A tryptophan on a strand, with a leucine-rich patch nearby, marked the binding site on the target, a nuclear transport factor 2 family protein from an unclassified Caulobacter.

Target sequence: MTAEAERSAQQAVLAKAYEAVNAQDLVGVRDTLHPDATWPDTLEGGRLHGREAILAHFEQLFALTRPNIQLIRIVGETDGALDVEVQLLVQDHKGHIWSDTRARLTYRFADSLLSDVIILSGV

Starting design, a 64-residue minibinder: NEERAYRILLGKFYRNVGRQMSPEAYRRLDAWWRENAGRMADPDFEDRFFAKLEEVFPDRPAFQ

All structures and binding effects here were computed, and only experiments could confirm them.

The binder's first helix lay across target Leu43, Leu61, Leu64 and Trp98. Its third helix met the target's stretch from Lys94 to Trp98, and its tail reached target Ile97 and Trp98. Each binder mutant was built from, and compared with, the best design so far, and only improvements were carried forward.

Changing arginine 4 to glutamate and alanine 62 to leucine greatly reduced predicted binding. Arg4, in the first helix, had formed a salt bridge with target Glu44, while Ala62, in the tail, had rested against target Ile97. The mutant could not be placed reliably. Charge repulsion was plausible, but neither substitution was tested alone.

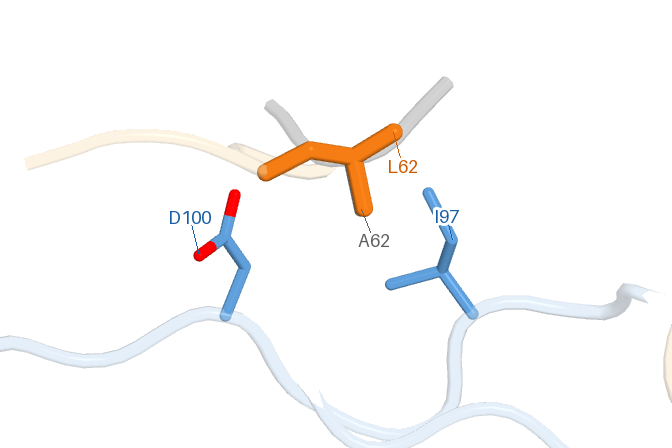
Alanine 62 to leucine on the earlier pose, near target Ile97 and Asp100, with the old side chain gray, the new one orange and target residues blue. Only one of the repeated predictions is pictured each time, with dashes for its possible hydrogen bonds; the description keeps to bonds found in a majority of the models.

Substituting phenylalanine 50 to leucine also caused a large reduction in predicted binding. This third-helix ring had lain against target His96, Ile97 and Trp98, and no convincing complex emerged without it. Leucine probably could not cover the same broad surface.

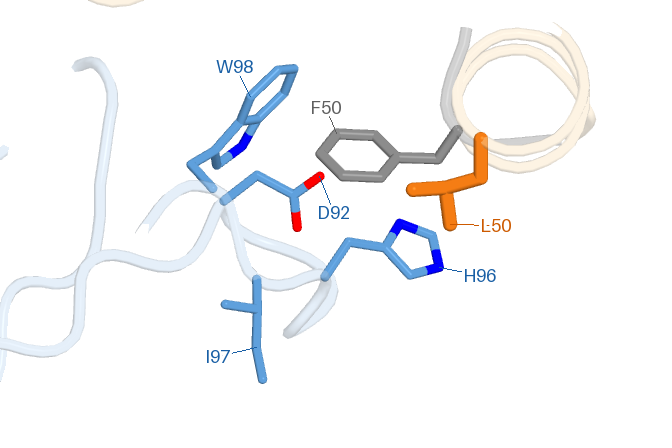
Phenylalanine 50 to leucine, beside target Asp92, His96, Ile97 and Trp98.

With lysine 12 to histidine, predicted binding was sharply reduced. The lysine had hydrogen-bonded from the first helix to the backbone of target Thr42, which the shorter histidine perhaps could not reach. It met target Val90 instead, in a shifted pose that made some new contacts but drew binder Leu9 off target Leu43 and Leu61.

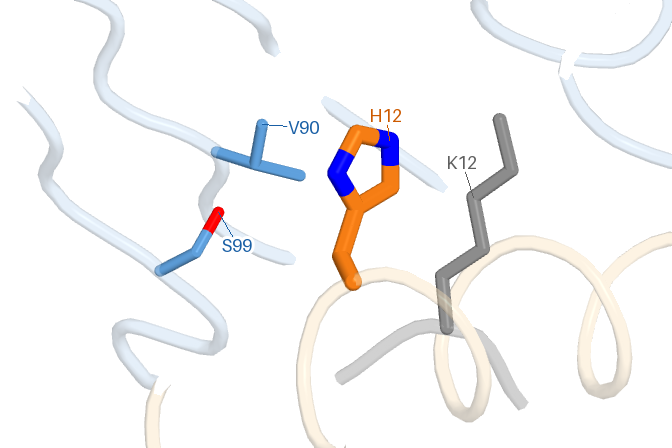
Lysine 12 to histidine on the new pose, near target Val90 and Ser99.

The mutant combining arginine 4 to isoleucine with arginine 60 to tryptophan had greatly reduced predicted binding. The arginines had supplied the salt bridge to target Glu44 and hydrogen bonds to the backbone of target Ile97 and Trp98, respectively. No dependable pose emerged, and either loss could have mattered.

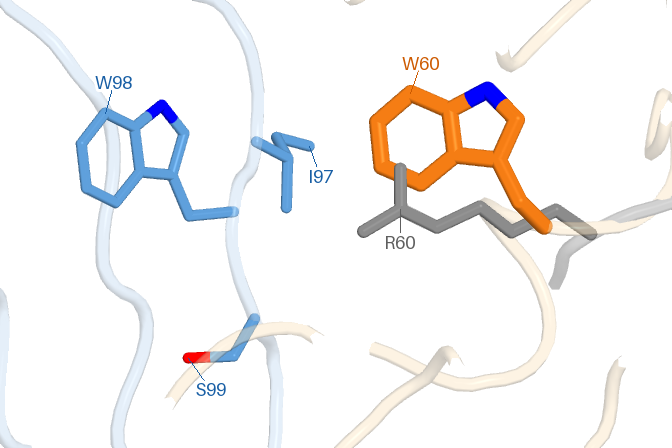
Arginine 60 to tryptophan on the earlier pose, beside target Ile97, Trp98 and Ser99.

Proline 43 to alanine, together with glutamate 46 to tyrosine, strongly reduced predicted binding. Loop position 43 lost its backbone hydrogen bond to target Lys94. In the third helix, where Glu46 had only grazed the target, tyrosine pressed against target His96 and Trp98, while binder Tyr6 and Leu10 lost touch with that tryptophan. Crowding or a loosened loop could have been responsible.

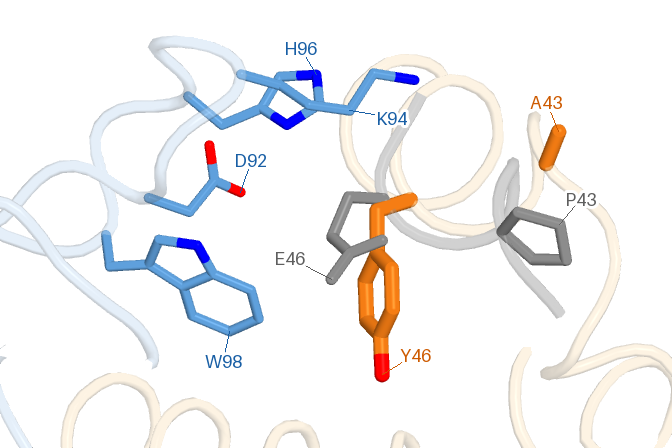
Proline 43 to alanine and glutamate 46 to tyrosine, with target Asp92, Lys94, His96 and Trp98.

Pairing leucine 9 to isoleucine with phenylalanine 50 to leucine left predicted binding much reduced. Leu9 had nestled among target Leu43, Leu61, Leu64 and Trp98, and the mutant had no reliable placement. Because the substitution at 50 had been so damaging alone, the effect of isoleucine remained unknown.

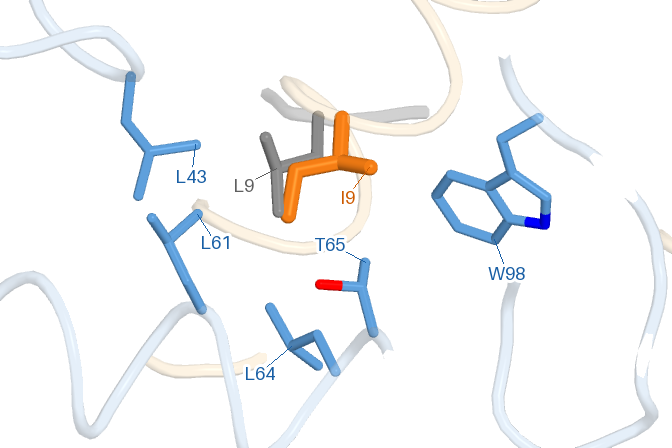
Leucine 9 to isoleucine, among target Leu43, Leu61, Leu64, Thr65 and Trp98.

Glutamate 2 to leucine, with leucine 10 to methionine, improved predicted binding. In the first helix, Glu2 had touched target Leu64, whereas Leu2 covered target Ala63 as well. Met10 preserved the contact with target Trp98. Leucine plausibly suited the nonpolar patch better than a carboxylate, although the credit could not be divided. Both substitutions were kept.

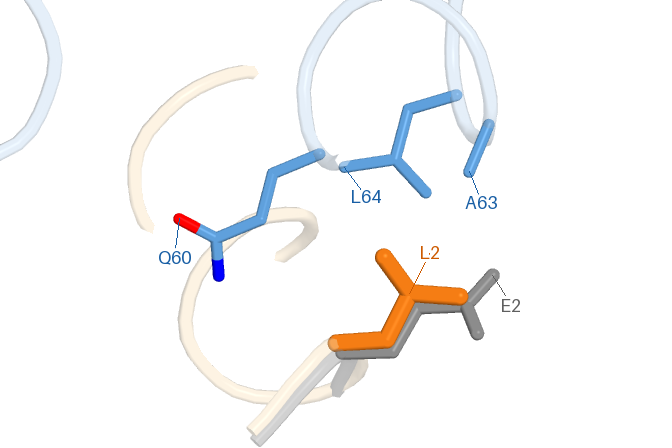
Glutamate 2 to leucine, beside target Gln60, Ala63 and Leu64.

Asparagine 1 to serine left predicted binding essentially unchanged. Both small polar residues merely brushed target Gln60 from the binder's tip, and asparagine stayed.

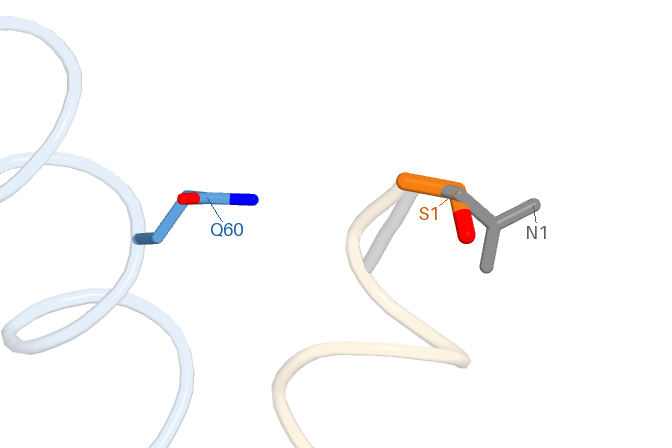
Asparagine 1 to serine, near target Gln60.

At the binder's other end, glutamine 64 to histidine made little difference to predicted binding. Neither residue engaged the target consistently. Elsewhere, binder Glu46 gained a hydrogen bond to target Trp98, while binder Pro43 and Phe50 lost contacts with target Lys94 and Ile97, respectively.

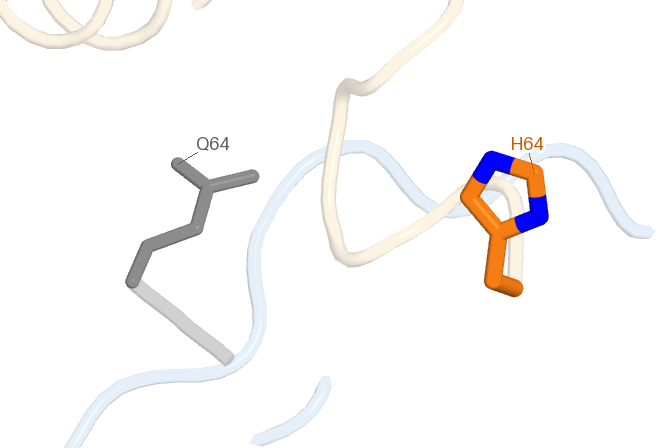
Glutamine 64 to histidine on the new pose, with no target residue near enough to draw.

For glutamine 64 to lysine, predicted binding was again about unchanged. The added charge found no lasting partner, and binder Phe50 slipped off target Ile97 without evident cost. Glutamine was retained.

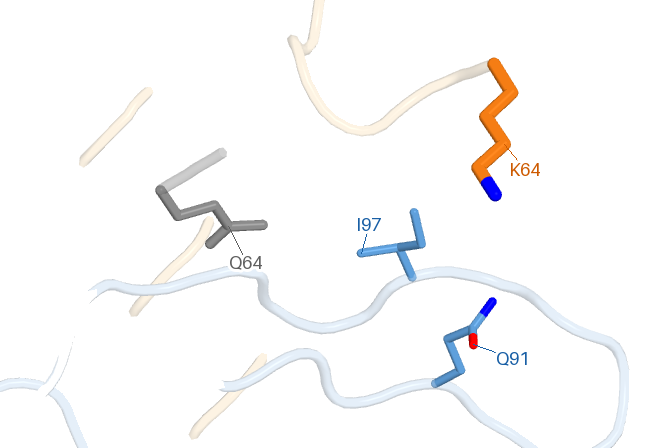
Glutamine 64 to lysine on the new pose, with target Gln91 and Ile97.

Changing glutamate 46 to valine improved predicted binding. In the best design so far, Glu46 had sat against the likewise negative target Asp92, whereas valine leaned on target Trp98. Relief of repulsion and a compact nonpolar contact probably outweighed two losses, the contact of binder Tyr6 with target Trp98 and the hydrogen bond of binder Pro43 to target Lys94. Valine was carried forward.

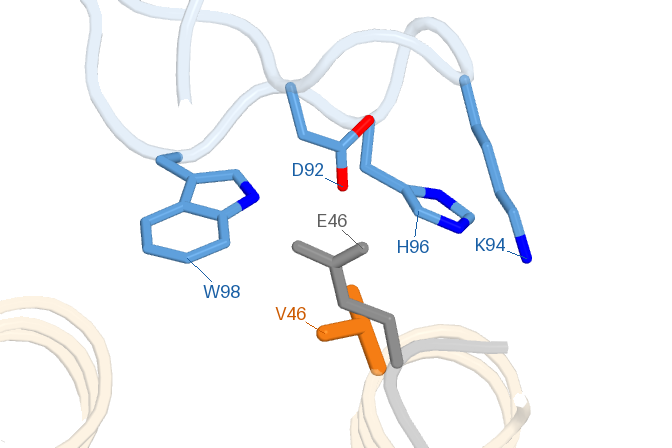
Glutamate 46 to valine, with target Asp92, Lys94, His96 and Trp98.

Tyrosine 6 to serine plus glutamate 54 to arginine reduced predicted binding by a wide margin. Serine still touched target Leu64, and third-helix position 54 made no consistent contact before or after. However, binder Phe50 left target Ile97, and binder Arg60 lost its hydrogen bonds to the target backbone, suggesting an indirect effect of either substitution or both.

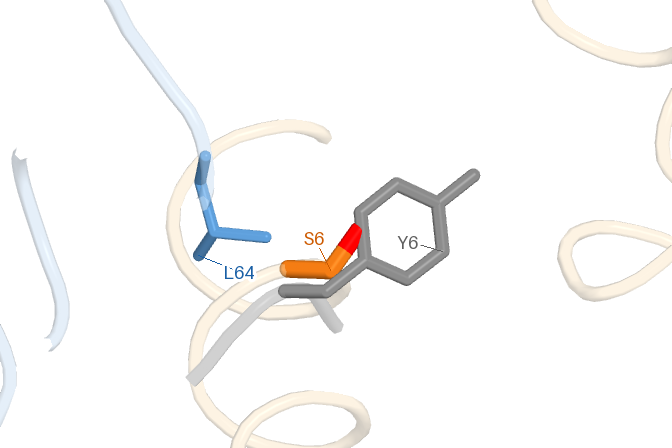
Tyrosine 6 to serine, beside target Leu64.

When phenylalanine 13 to glutamine accompanied phenylalanine 50 to tyrosine, predicted binding was greatly reduced. First-helix position 13 still met target Trp98, but the binder sat differently. Tyr50 had traded target His96 and Ile97 for target Leu64 and Asp92, hydrogen-bonding to the target's Leu64 backbone and Trp98. Its hydroxyl may have favored this arrangement, though glutamine could also have contributed.

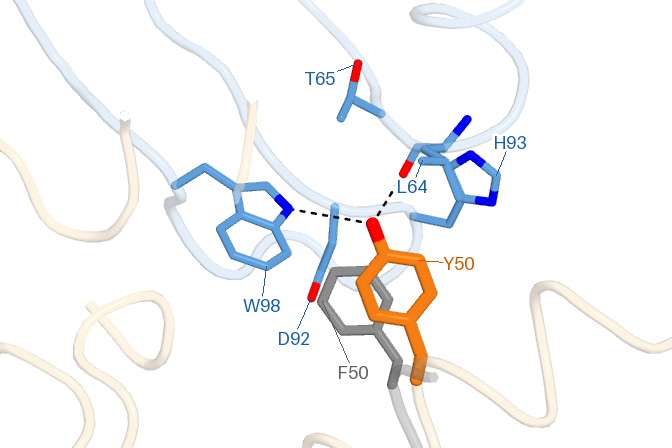
Phenylalanine 50 to tyrosine on the new pose, with target Leu64, Thr65, Asp92, His93 and Trp98.

On its own, arginine 60 to tyrosine reduced predicted binding. The arginine had tied the tail to the backbone of target Ile97 and Trp98, residues that tyrosine only skimmed. A long, flexible hydrogen-bond donor seemed better suited to that backbone than a ring.

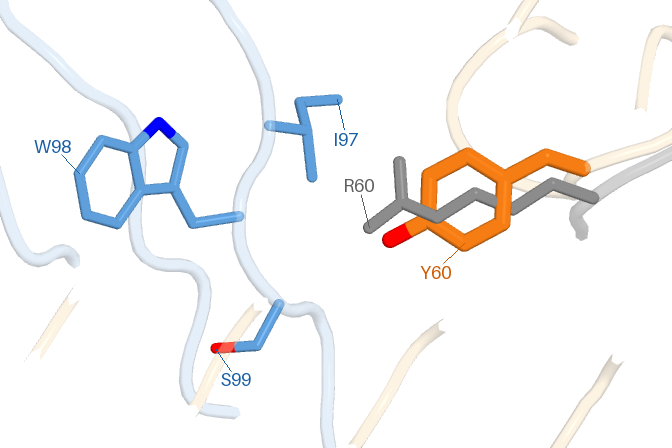
Arginine 60 to tyrosine, beside target Ile97, Trp98 and Ser99.

With phenylalanine 13 to leucine, predicted binding improved, and the substitution was kept. Both side chains lay against target Trp98, so the contacts did not explain the gain. The smaller leucine may simply have fitted more comfortably.

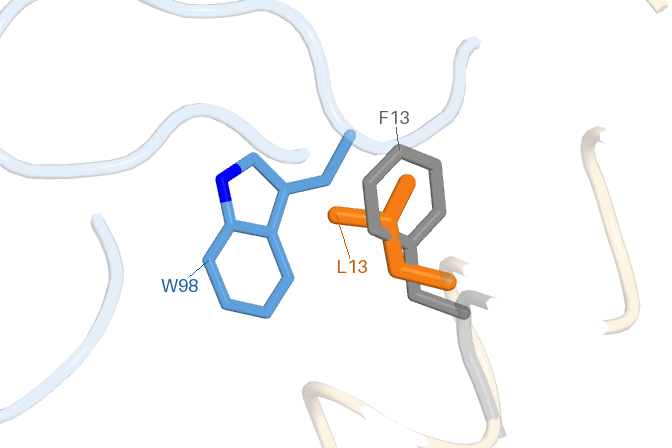
Phenylalanine 13 to leucine, against target Trp98.

Valine 17 to isoleucine left predicted binding effectively unchanged. Neither side chain at this first-helix position held a contact with the target, and valine stayed.

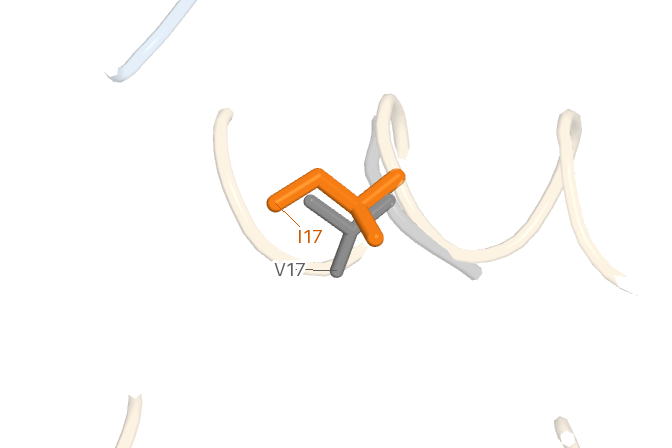
Valine 17 to isoleucine, with no target residue near enough to draw.

Combining tyrosine 6 to glycine with arginine 60 to tyrosine reduced predicted binding. Glycine gave up most of the contact with target Leu64. Tyr60 hydrogen-bonded to the backbone of target Ile97, while binder Asn16 took over at the backbone of target Trp98. Since Tyr60 had been unfavorable alone, glycine's share was uncertain.

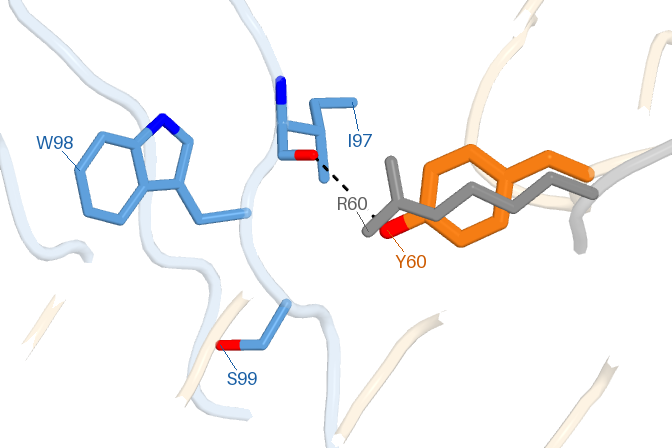
Arginine 60 to tyrosine, near target Ile97, Trp98 and Ser99.

The overall best design carried glutamate 2 to leucine, leucine 10 to methionine, phenylalanine 13 to leucine and glutamate 46 to valine. Its predicted binding was greatly improved over the start, and its interface was modelled with confidence.

Final sequence: NLERAYRILMGKLYRNVGRQMSPEAYRRLDAWWRENAGRMADPDFVDRFFAKLEEVFPDRPAFQ

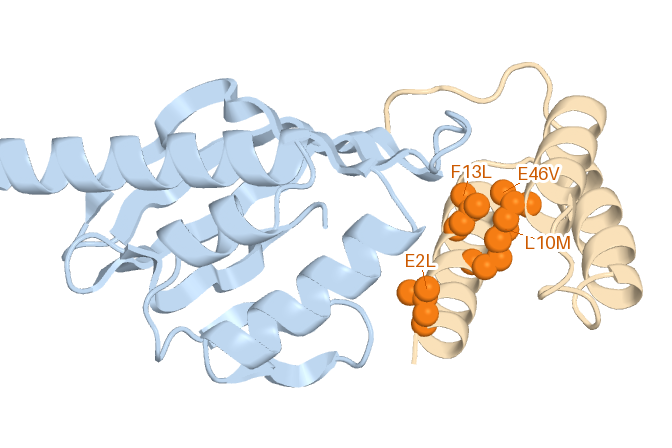
The whole final complex, with the target pale blue, the binder pale orange and side chains that differ from the start as orange spheres.

The predictions favored nonpolar cover over two target surfaces. Binder Leu2, Ala5, Tyr6, Ile8 and Leu9 covered the patch around target Leu43, Leu61 and Leu64, while binder Met10, Leu13, Val46 and Phe50 gathered around target Trp98. Preferences were specific to position: phenylalanine over leucine at 50, the reverse at 13, and compact valine over glutamate at 46. Around this core, binder Arg4 and Asp47 formed salt bridges with target Glu44 and Lys94, and the long donors at binder Lys12 and Arg60 reached the target backbone. Binder positions 1, 17 and 64 tolerated the substitutions tried. The predictions argued against placing an acid beside target Asp92, shrinking binder Phe50, or exchanging binder Lys12 or Arg60 for a ring.